Designing an antibody Fv against an iron-only hydrogenase system regulator

The target is an iron-only hydrogenase system regulator from Bacteroidota, possibly a single domain, its residues written without a prefix: MDQLVILGLMVKEKEKHAARLQRIFTKYGCSIKTRLGLNELDIPEAGEAGLIILELMGDIEECGRLENELHSIDGITVRKMTF

The starting Fv has heavy (H:) and light (L:) chains, each numbered sequentially: VH: QVQLTESGPGLVAPSQSLSITCTVSGFSLDDSGIHWVRQPPGKGLEWLVVISSGDLKEYNSALKSRLSISKDNSKSQVFLKMNSLQTDDTAMYYCARLNDRAYWGQGTTLTVSS VL: DIELTQSPATLSVTPGDSVSLSCRASQSVDDDLHWYQQKSHESPRLLIKYASESVSGIPSRFSGSGSGTDFTLSINSVETEDFGMYFCQQSDGMRYTFGGGTKLEIK

The two are predicted to dock like this:
């Protein structure tokens, strides 16, 4: 991967999604260089929301599969930054 | 309001190519992949292809050599092409967002006939 | 590609009966299995997501269970509006598949 890629995940109802997210992160573990969890999103509409930041690495097609799986989960908003 | 609308030729002769357009509204193609699924008359659903929000493409293995998919995010459109049509490609063709955020178009009928 | 085998192919019941529809995957799909209903001349409608999660607007008589390779859709006290086709769909990775379907019909 020739670019720095950062995914931002806003996760509503964190406890509801925890097991599925952990399974996805494990499945794509070779594509995740860094994972940062930020638990305090004080957004009234989001309930108990959290922010997860992923620094991606490795094969670009595998990173795309990770992004696609995350986009398919209701209650998770995915945004990407590419440097 | 989420909406997906398929637009295609209706009737095509054997050996020709199919081109179908999916126009989406109510969400961004940057936020979701779009799938194509077909259903022959009186039969089940057959998944064909996906293009992800990041332009990753995956295909039904049996049909991969005849399928292509592309999109134009600025027009909110996804394009399906299928080559070398035969009569058994006659089906309803749907574009859809699947899984947790599932939403289906109304479908467009393709008839492949002489 | 992962094969999904649905059984039975047809299920004939009287309104008020409770039924179970089976979907078996050729390899584990964890909980990445979804159920759809399709009535005549309509697009499919999502009933159950991720094997057992409820979907907004779907009657509570529909429930799902299973993980890995064996999955069940249950309909408690079938109503006349429930007759039609039912499909399972797996979303493990990007290359998806549908089951062959189960037709639920009035006896």
């Amino acid at each position: 991967m020739d670019q720095l890629v950062i995914l931002g995940l806003m996760v509503k109802e964190k406890e509801k999604h925890a097991a599925r997210l952990q399974r996805i992160f494990t499945k794509y573990g070779c594509s995740i260089k860094t994972r940062l969890g930020l638990n305090e999103l004080d957004i009234p509409e989001a309930g108990e929301a959290g922010l997860i930041i992923l620094e991606l690495m490795g094969d670009i097609e595998e990173c795309g599969r990770l992004e696609n799986e995350l986009h398919s989960i209701d209650g998770i908003t995915v945004r990407k930054m590419t440097f | 309001q989420v909406q997906l609308t398929e637009s295609g030729p209706g009737l095509v002769a054997p050996s020709q190519s199919l081109s179908i357009t999916c126009t989406v509204s109510g969400f961004s193609l940057d936020d979701s992949g779009i799938h194509w699924v077909r259903q022959p008359p009186g039969k089940g659903l057959e998944w064909l292809v996906v293009i992800s929000s990041g332009d990753l493409k995956e295909y039904n293995s049996a049909l991969k050599s005849r399928l292509s998919i592309s999109k134009d995010n600025s027009k909110s459109q996804v394009f399906l092409k299928m080559n070398s049509l035969q009569t058994d490609d006659t089906a309803m063709y749907y574009c859809a967002r699947l899984n947790d955020r599932a939403y289906w178009g109304q479908g467009t009928t393709l008839t492949v006939s002489s | 590609d992962i094969e999904l085998t649905q059984s039975p192919a047809t299920l004939s019941v009287t309104p008020g009966d409770s039924v179970s529809l089976s979907c078996r995957a050729s390899q584990s799909v964890d909980d990445d299995l979804h159920w759809y209903q399709q009535k005549s001349h309509e697009s499919p409608r999502l009933l159950i997501k991720y094997a057992s999660e409820s979907v907004s607007g779907i009657p509570s008589r529909f429930s799902g269970s299973g993980s890995g390779t064996d999955f069940t859709l249950s309909i408690n006290s079938v109503e006349t509006e429930d007759f039609g086709m039912y499909f399972c769909q797996q979303s493990d990775g990007m290359r998806y598949t549908f089951g062959g379907g189960t037709k639920l019909e009035i006896k």

All structures here are computer models, and every effect on binding is predicted from them rather than measured.

1. What happens in CDR-H2 with S to V at position H:52, S to P at H:53 and E to F at H:58? Predicted binding is stronger. H:V52 keeps the contact with N68, and H:P53 rests against H71 without serine's hydrogen bond. H:F58 trades a salt bridge with R65 for packing against G64 and R65. This target helix seems to welcome nonpolar cover, perhaps because glycine leaves its surface open. All three mutations carry forward into the parent, the best design so far.

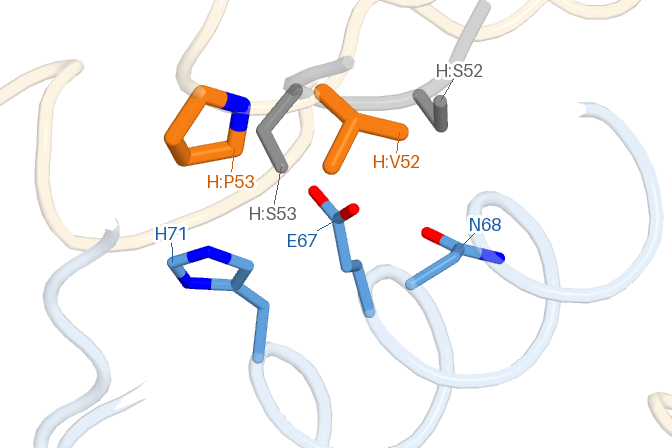
S to V at H:52 and S to P at H:53 near E67, N68 and H71, with old side chains gray, new ones orange and target residues blue. Here and below, any dashes link polar atoms that lie close in one sampled model; the discussion ignores those that don't recur across predictions.

2. How does the same loop respond to D to G at position H:55 and L to S at H:56? The pair is predicted to be helpful and is kept. H:55 has no lasting target contact either way, and H:S56 only grazes G64, where leucine packed. The gains lie nearby: H:V52 reaches E67, and backbone hydrogen bonds link H:G54 to E67 and H:D31 to H71. A less bulky, more flexible loop may settle closer to the helix.

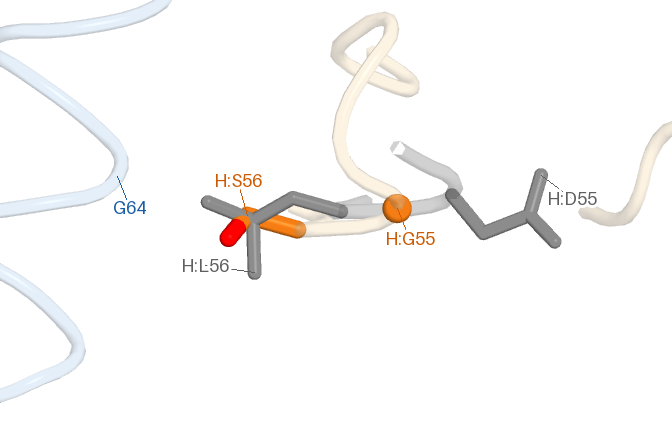
D to G at H:55 and L to S at H:56, with G64.

3. What comes of I to V at position H:34, G to F at H:54 and M to L at L:94? Predicted binding is much weaker, so the parent stays. H:F54 touches E67, H71 and the strand from V78 to K80, but glycine's backbone bond to E67 disappears. H:V52 also leaves E67, and H:R101 loses contacts with H71 and S72. L:L94 adds E61 to its R65 contact, while H:34 stays off the target. The ring may gain its contacts by displacing better ones.

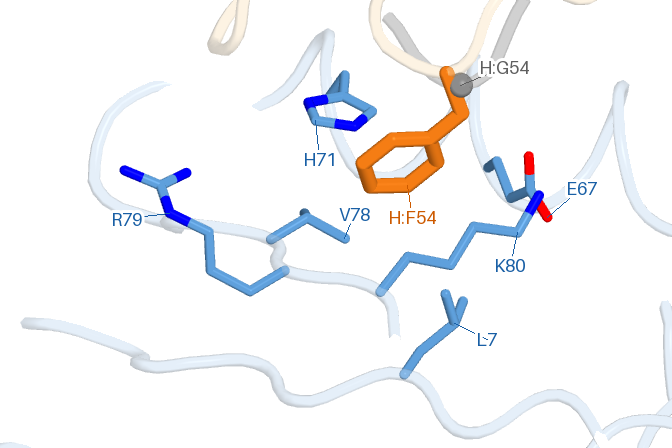
G to F at H:54, with L7, E67, H71, V78, R79 and K80.

4. What if G to F at position H:54 and M to L at L:94 come with R to T at H:101? Predicted binding is weaker, and the parent stands. H:F54 again exchanges the E67 bond for packing. In CDR-H3, H:R101 bonded to the backbone of H71, I73 and I76, whereas the short threonine bonds only to D74. Arginine's reach and multiple hydrogen-bond donors appear to suit this target loop.

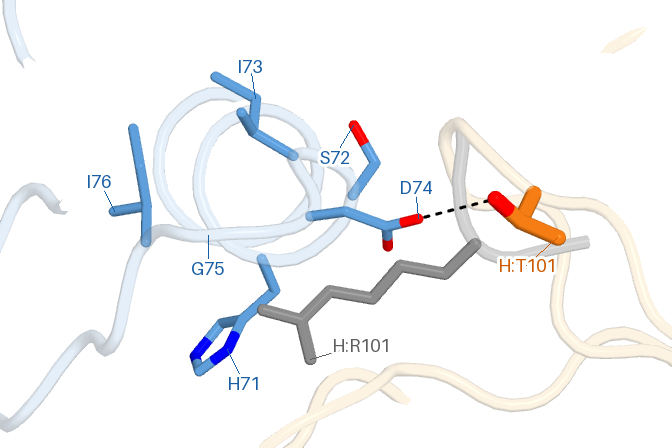
R to T at H:101, with target residues H71 through I76.

5. How does a candidate fare with F to A at position H:58, D to N at L:32 and Y to L at L:96? The set is predicted to be harmful and is dropped. Alanine loses the ring's packing on E61, G64 and R65. L:N32 removes a like-charge pairing with E69 but forfeits salt bridges to R20 and K27, and L:L96 cannot make tyrosine's hydrogen bond to N68. New backbone bonds to R79 and N68 apparently do not compensate.

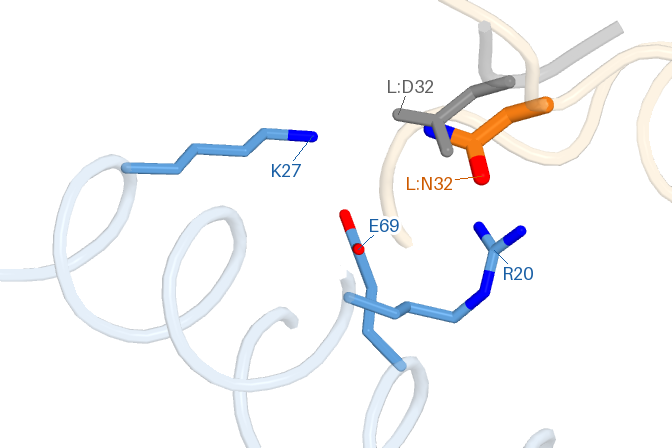
D to N at L:32, with R20, K27 and E69.

6. What about D to T at position H:30 together with G to F at H:54? The candidate is set aside, as predicted binding is far weaker. H:30, in CDR-H1, makes only glancing contact before and after. H:F54 packs on E67, H71, V78 and K80, while the backbone bond and H:V52's contact with E67 both vanish. The recurring loss points toward the phenylalanine, though it is not tested alone.

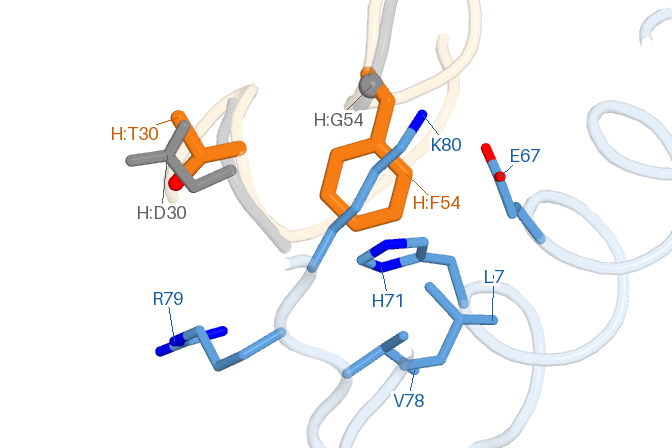
D to T at H:30 and G to F at H:54, with E67, H71 and V78 through K80.

7. What follows from G to S at position H:33, D to R at L:32 and Y to P at L:96? Predicted binding is stronger, and this becomes the parent. H:S33 gains a hydrogen bond to N68 as L:96 gives one up. In CDR-L1, L:R32 forms a salt bridge with E69, which aspartate would repel, and packs against K27 and E69. It now sits near the like charges of R20 and K27, but the combination evidently absorbs that cost. H:D30 also gains a backbone bond to R79.

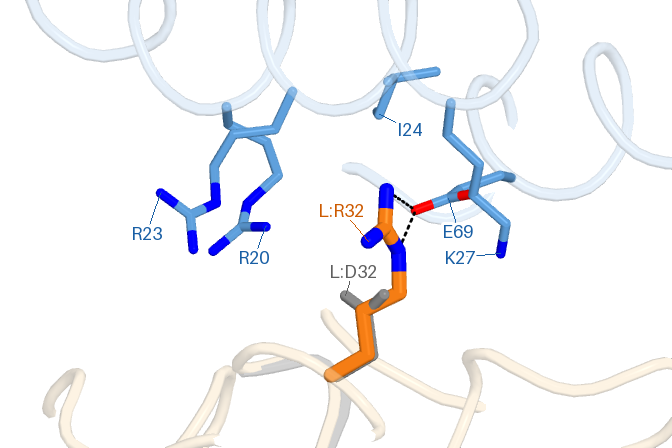
D to R at L:32, with R20, R23, I24, K27 and E69.

8. What is the effect of P to D at position H:53 and F to E at H:58? Predicted binding is much weaker, and the parent is retained. The model cannot place this candidate reliably, so its contacts are unknown. Proline covered H71 and phenylalanine covered E61, G64 and R65. Two added acids may be unwelcome along a helix already bearing E61 and E67.

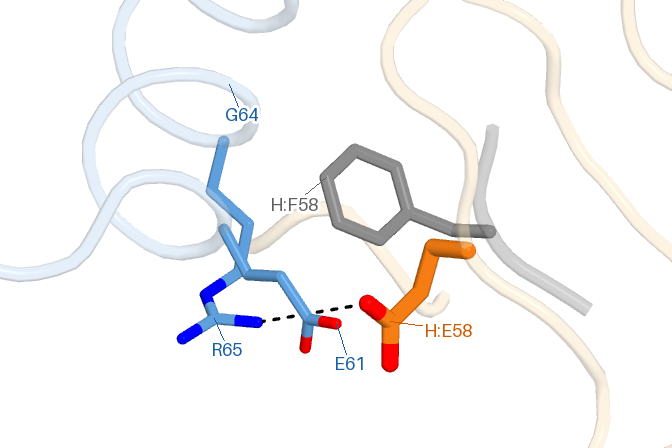
F to E at H:58, with E61, G64 and R65.

9. Where do S to N at position H:32, R to Y at H:101 and D to E at L:92 lead? They are predicted to be very harmful together and are discarded. H:Y101 merely lies against D74, without arginine's hydrogen bonds to the backbone of S72, I73 and I76. H:32 loses only a faint touch on H71, and L:E92 preserves both bonds to K27, so the arginine looks like the main loss.

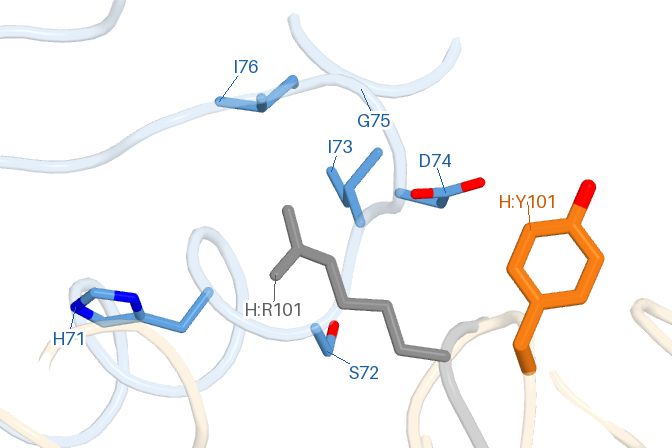
R to Y at H:101, with target residues H71 through I76.

10. How do S to D at position H:33, G to H at H:54 and R to N at H:101 turn out? Predicted binding is far weaker, leaving the parent in place. No dependable pose emerges. The replaced residues all made hydrogen bonds, to N68, E67 and the backbone around I73 respectively, so several anchors may be disturbed at once.

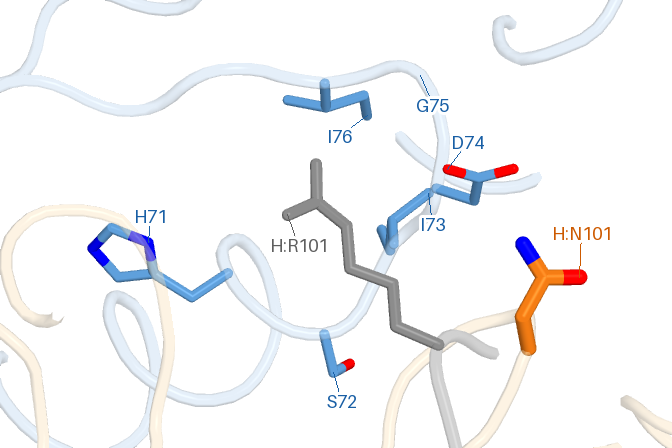
R to N at H:101, laid onto the parent's pose, with H71 through I76.

11. What results from G to N at position H:54, D to Y at H:100 and D to Q at L:30? This set is predicted to be strongly harmful and is not kept. Its placement is uncertain. In the parent, H:G54 bonds to E67, H:D100 packs on I73 and D74 and bonds to the D74 backbone, and L:D30 pairs with R23. Neutral glutamine cannot supply that salt bridge, and the other replacements may crowd their sites.

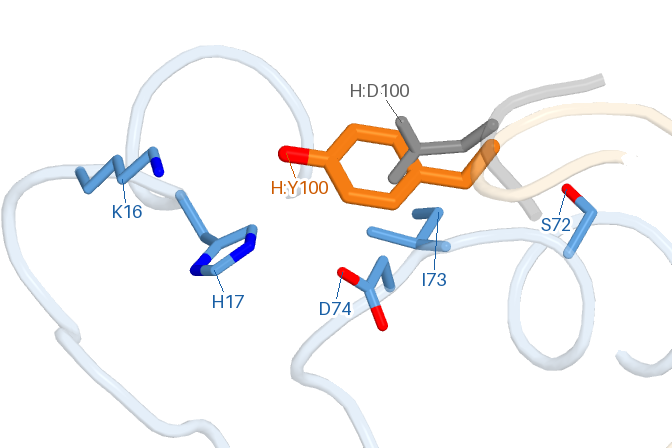
D to Y at H:100, laid onto the parent's pose, with K16, H17 and S72 through D74.

12. What does the parent make of D to T at position H:30, G to F at H:54 and R to T at H:101? Predicted binding is much weaker, so none carries forward. Backbone bonds to R79 and E67 go, H:F54 packs only on E67 and K80, and H:T101 holds just D74. R20 gains a salt bridge with H:D100 but loses those with L:D31 and L:E53, suggesting a shift across both chains.

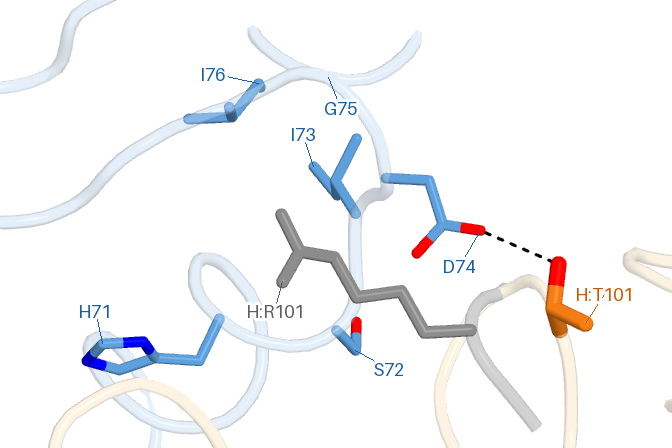
R to T at H:101, with target residues H71 through I76.

13. What happens with V to N at position H:52, N to W at H:99 and D to T at H:100? The parent remains, since predicted binding is far weaker. The model finds no trustworthy arrangement. Valine packed on E67 and N68, and the two CDR-H3 residues lay along S72 to D74. Added polarity at the first site or tryptophan's bulk at the second could be responsible.

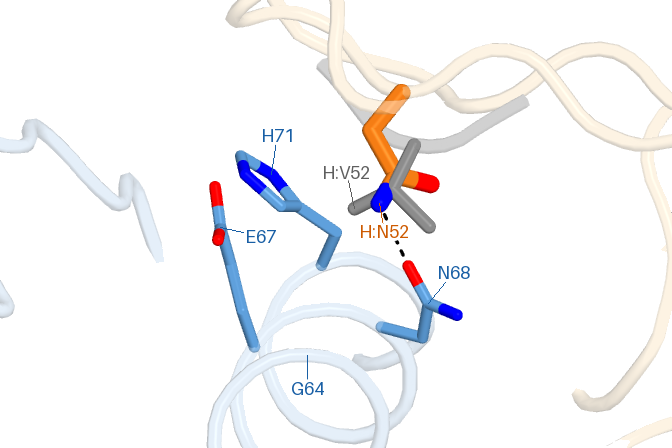
V to N at H:52, with G64, E67, N68 and H71.

14. How does the Fv respond to D to S at position H:31, V to H at H:50 and D to S at L:30? The mutations are predicted to be very harmful and are dropped. The pose is again unresolved. Serines cannot replace the salt bridges from H:D31 to R79 and L:D30 to R23, a plausible cause. Histidine also adds bulk where valine just brushed N68.

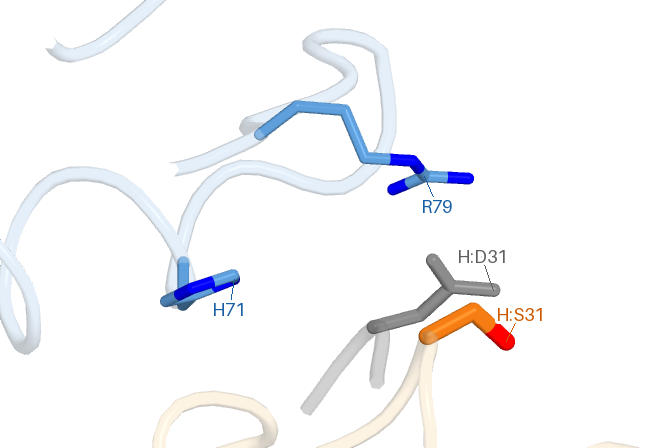
D to S at H:31, with H71 and R79.

15. What of D to N at position L:31 and S to L at L:91? Predicted binding is much weaker, and the parent is unchanged. L:D31 bridged both R20 and R23, whereas the similarly sized asparagine only skims R23, suggesting that charge matters here. L:91 loses a slight contact with K27. H:R101 also loses bonds to S72 and I73, which a new salt bridge from H:D100 to R20 does not appear to offset.

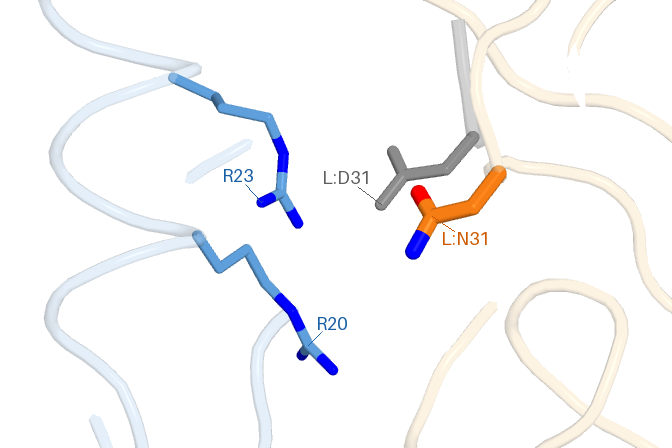
D to N at L:31, with R20 and R23.

16. What comes of S to G at position H:33, V to S at H:52 and M to S at L:94? The candidate is predicted to be much weaker in binding and is passed over. H:G33 loses the N68 hydrogen bond, and H:S52 hardly reaches N68, though L:S94 still meets R65. Backbone bonds from H:D31 to H71 and H:G54 to E67 also disappear. H:S33 and H:V52 may help seat their neighbors on the helix.

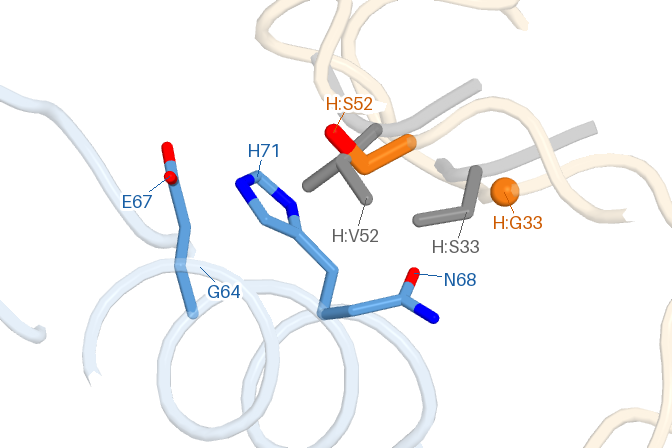
S to G at H:33 and V to S at H:52, with G64, E67, N68 and H71.

17. How do S to R at position H:32, F to Y at H:58 and Y to H at L:50 fare? Predicted binding is far weaker, so the parent holds. H:R32 gains a hydrogen bond to the I76 backbone, and L:H50 adds one to R20. However, H:Y58 covers only G64, losing E61 and R65, while H:V52 and H:G54 both let go of E67. The new bonds may come at the expense of CDR-H2's fit.

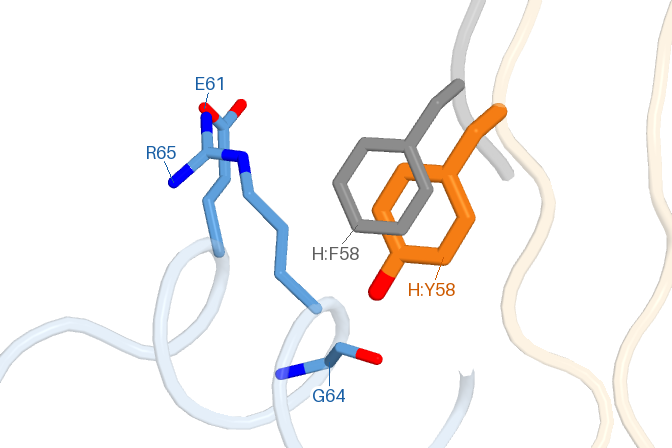
F to Y at H:58, with E61, G64 and R65.

18. What is the outcome of G to F at position H:54, S to A at H:56 and M to A at L:94? They are predicted to be strongly harmful and are not adopted. H:F54 again swaps the E67 backbone bond for broad packing, while H:R101 loses S72 and H:D30 its bond to R79. H:56 still just grazes G64, and L:A94 replaces packing on R65 with a backbone bond. Once more, the ring may unseat contacts beyond its own loop.

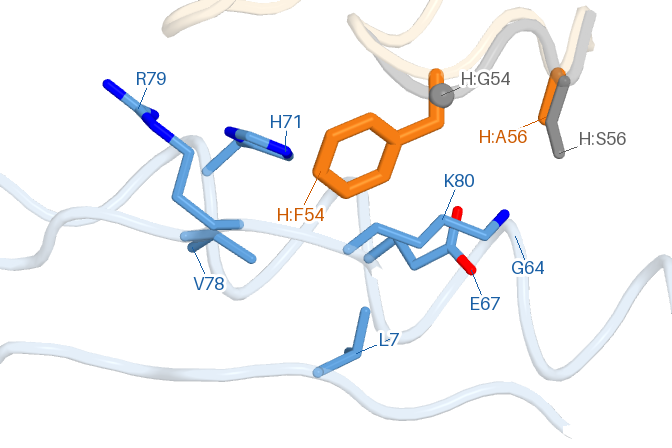
G to F at H:54 and S to A at H:56, with G64, E67, H71 and V78 through K80.

The best design overall is candidate 7, which includes the mutations of candidates 1 and 2. It has a confidently modelled interface and much stronger predicted binding than the start: VH: QVQLTESGPGLVAPSQSLSITCTVSGFSLDDSSIHWVRQPPGKGLEWLVVIVPGGSKFYNSALKSRLSISKDNSKSQVFLKMNSLQTDDTAMYYCARLNDRAYWGQGTTLTVSS VL: DIELTQSPATLSVTPGDSVSLSCRASQSVDDRLHWYQQKSHESPRLLIKYASESVSGIPSRFSGSGSGTDFTLSINSVETEDFGMYFCQQSDGMRPTFGGGTKLEIK

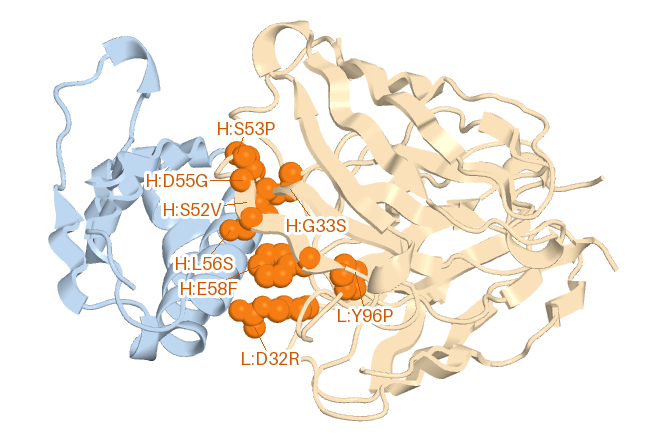
The final complex, with the target pale blue, the binder pale orange and side chains that differ from the start as orange spheres.

What does this target want from a binder? Along the helix from E61 to H71, the predictions favor nonpolar cover from H:V52, H:P53, H:F58 and L:M94, with hydrogen bonds from H:S33 to N68 and the H:G54 backbone to E67. From S72 to I76, they favor H:D100 and the long H:R101, both bonding to the target's backbone. They also favor acids facing its basic residues: H:D31 at R79, L:D30 and L:D31 at R23, L:D31 and L:E53 at R20, and L:D92 at K27. L:32, beside E69, accommodates arginine.

The predictions argue against replacing H:G54 or H:R101, neutralizing those paired acids, or putting small or acidic side chains at H:58. Since mutations always come in groups, each preference is an inference, but added contacts repeatedly fail to help when existing backbone bonds are lost.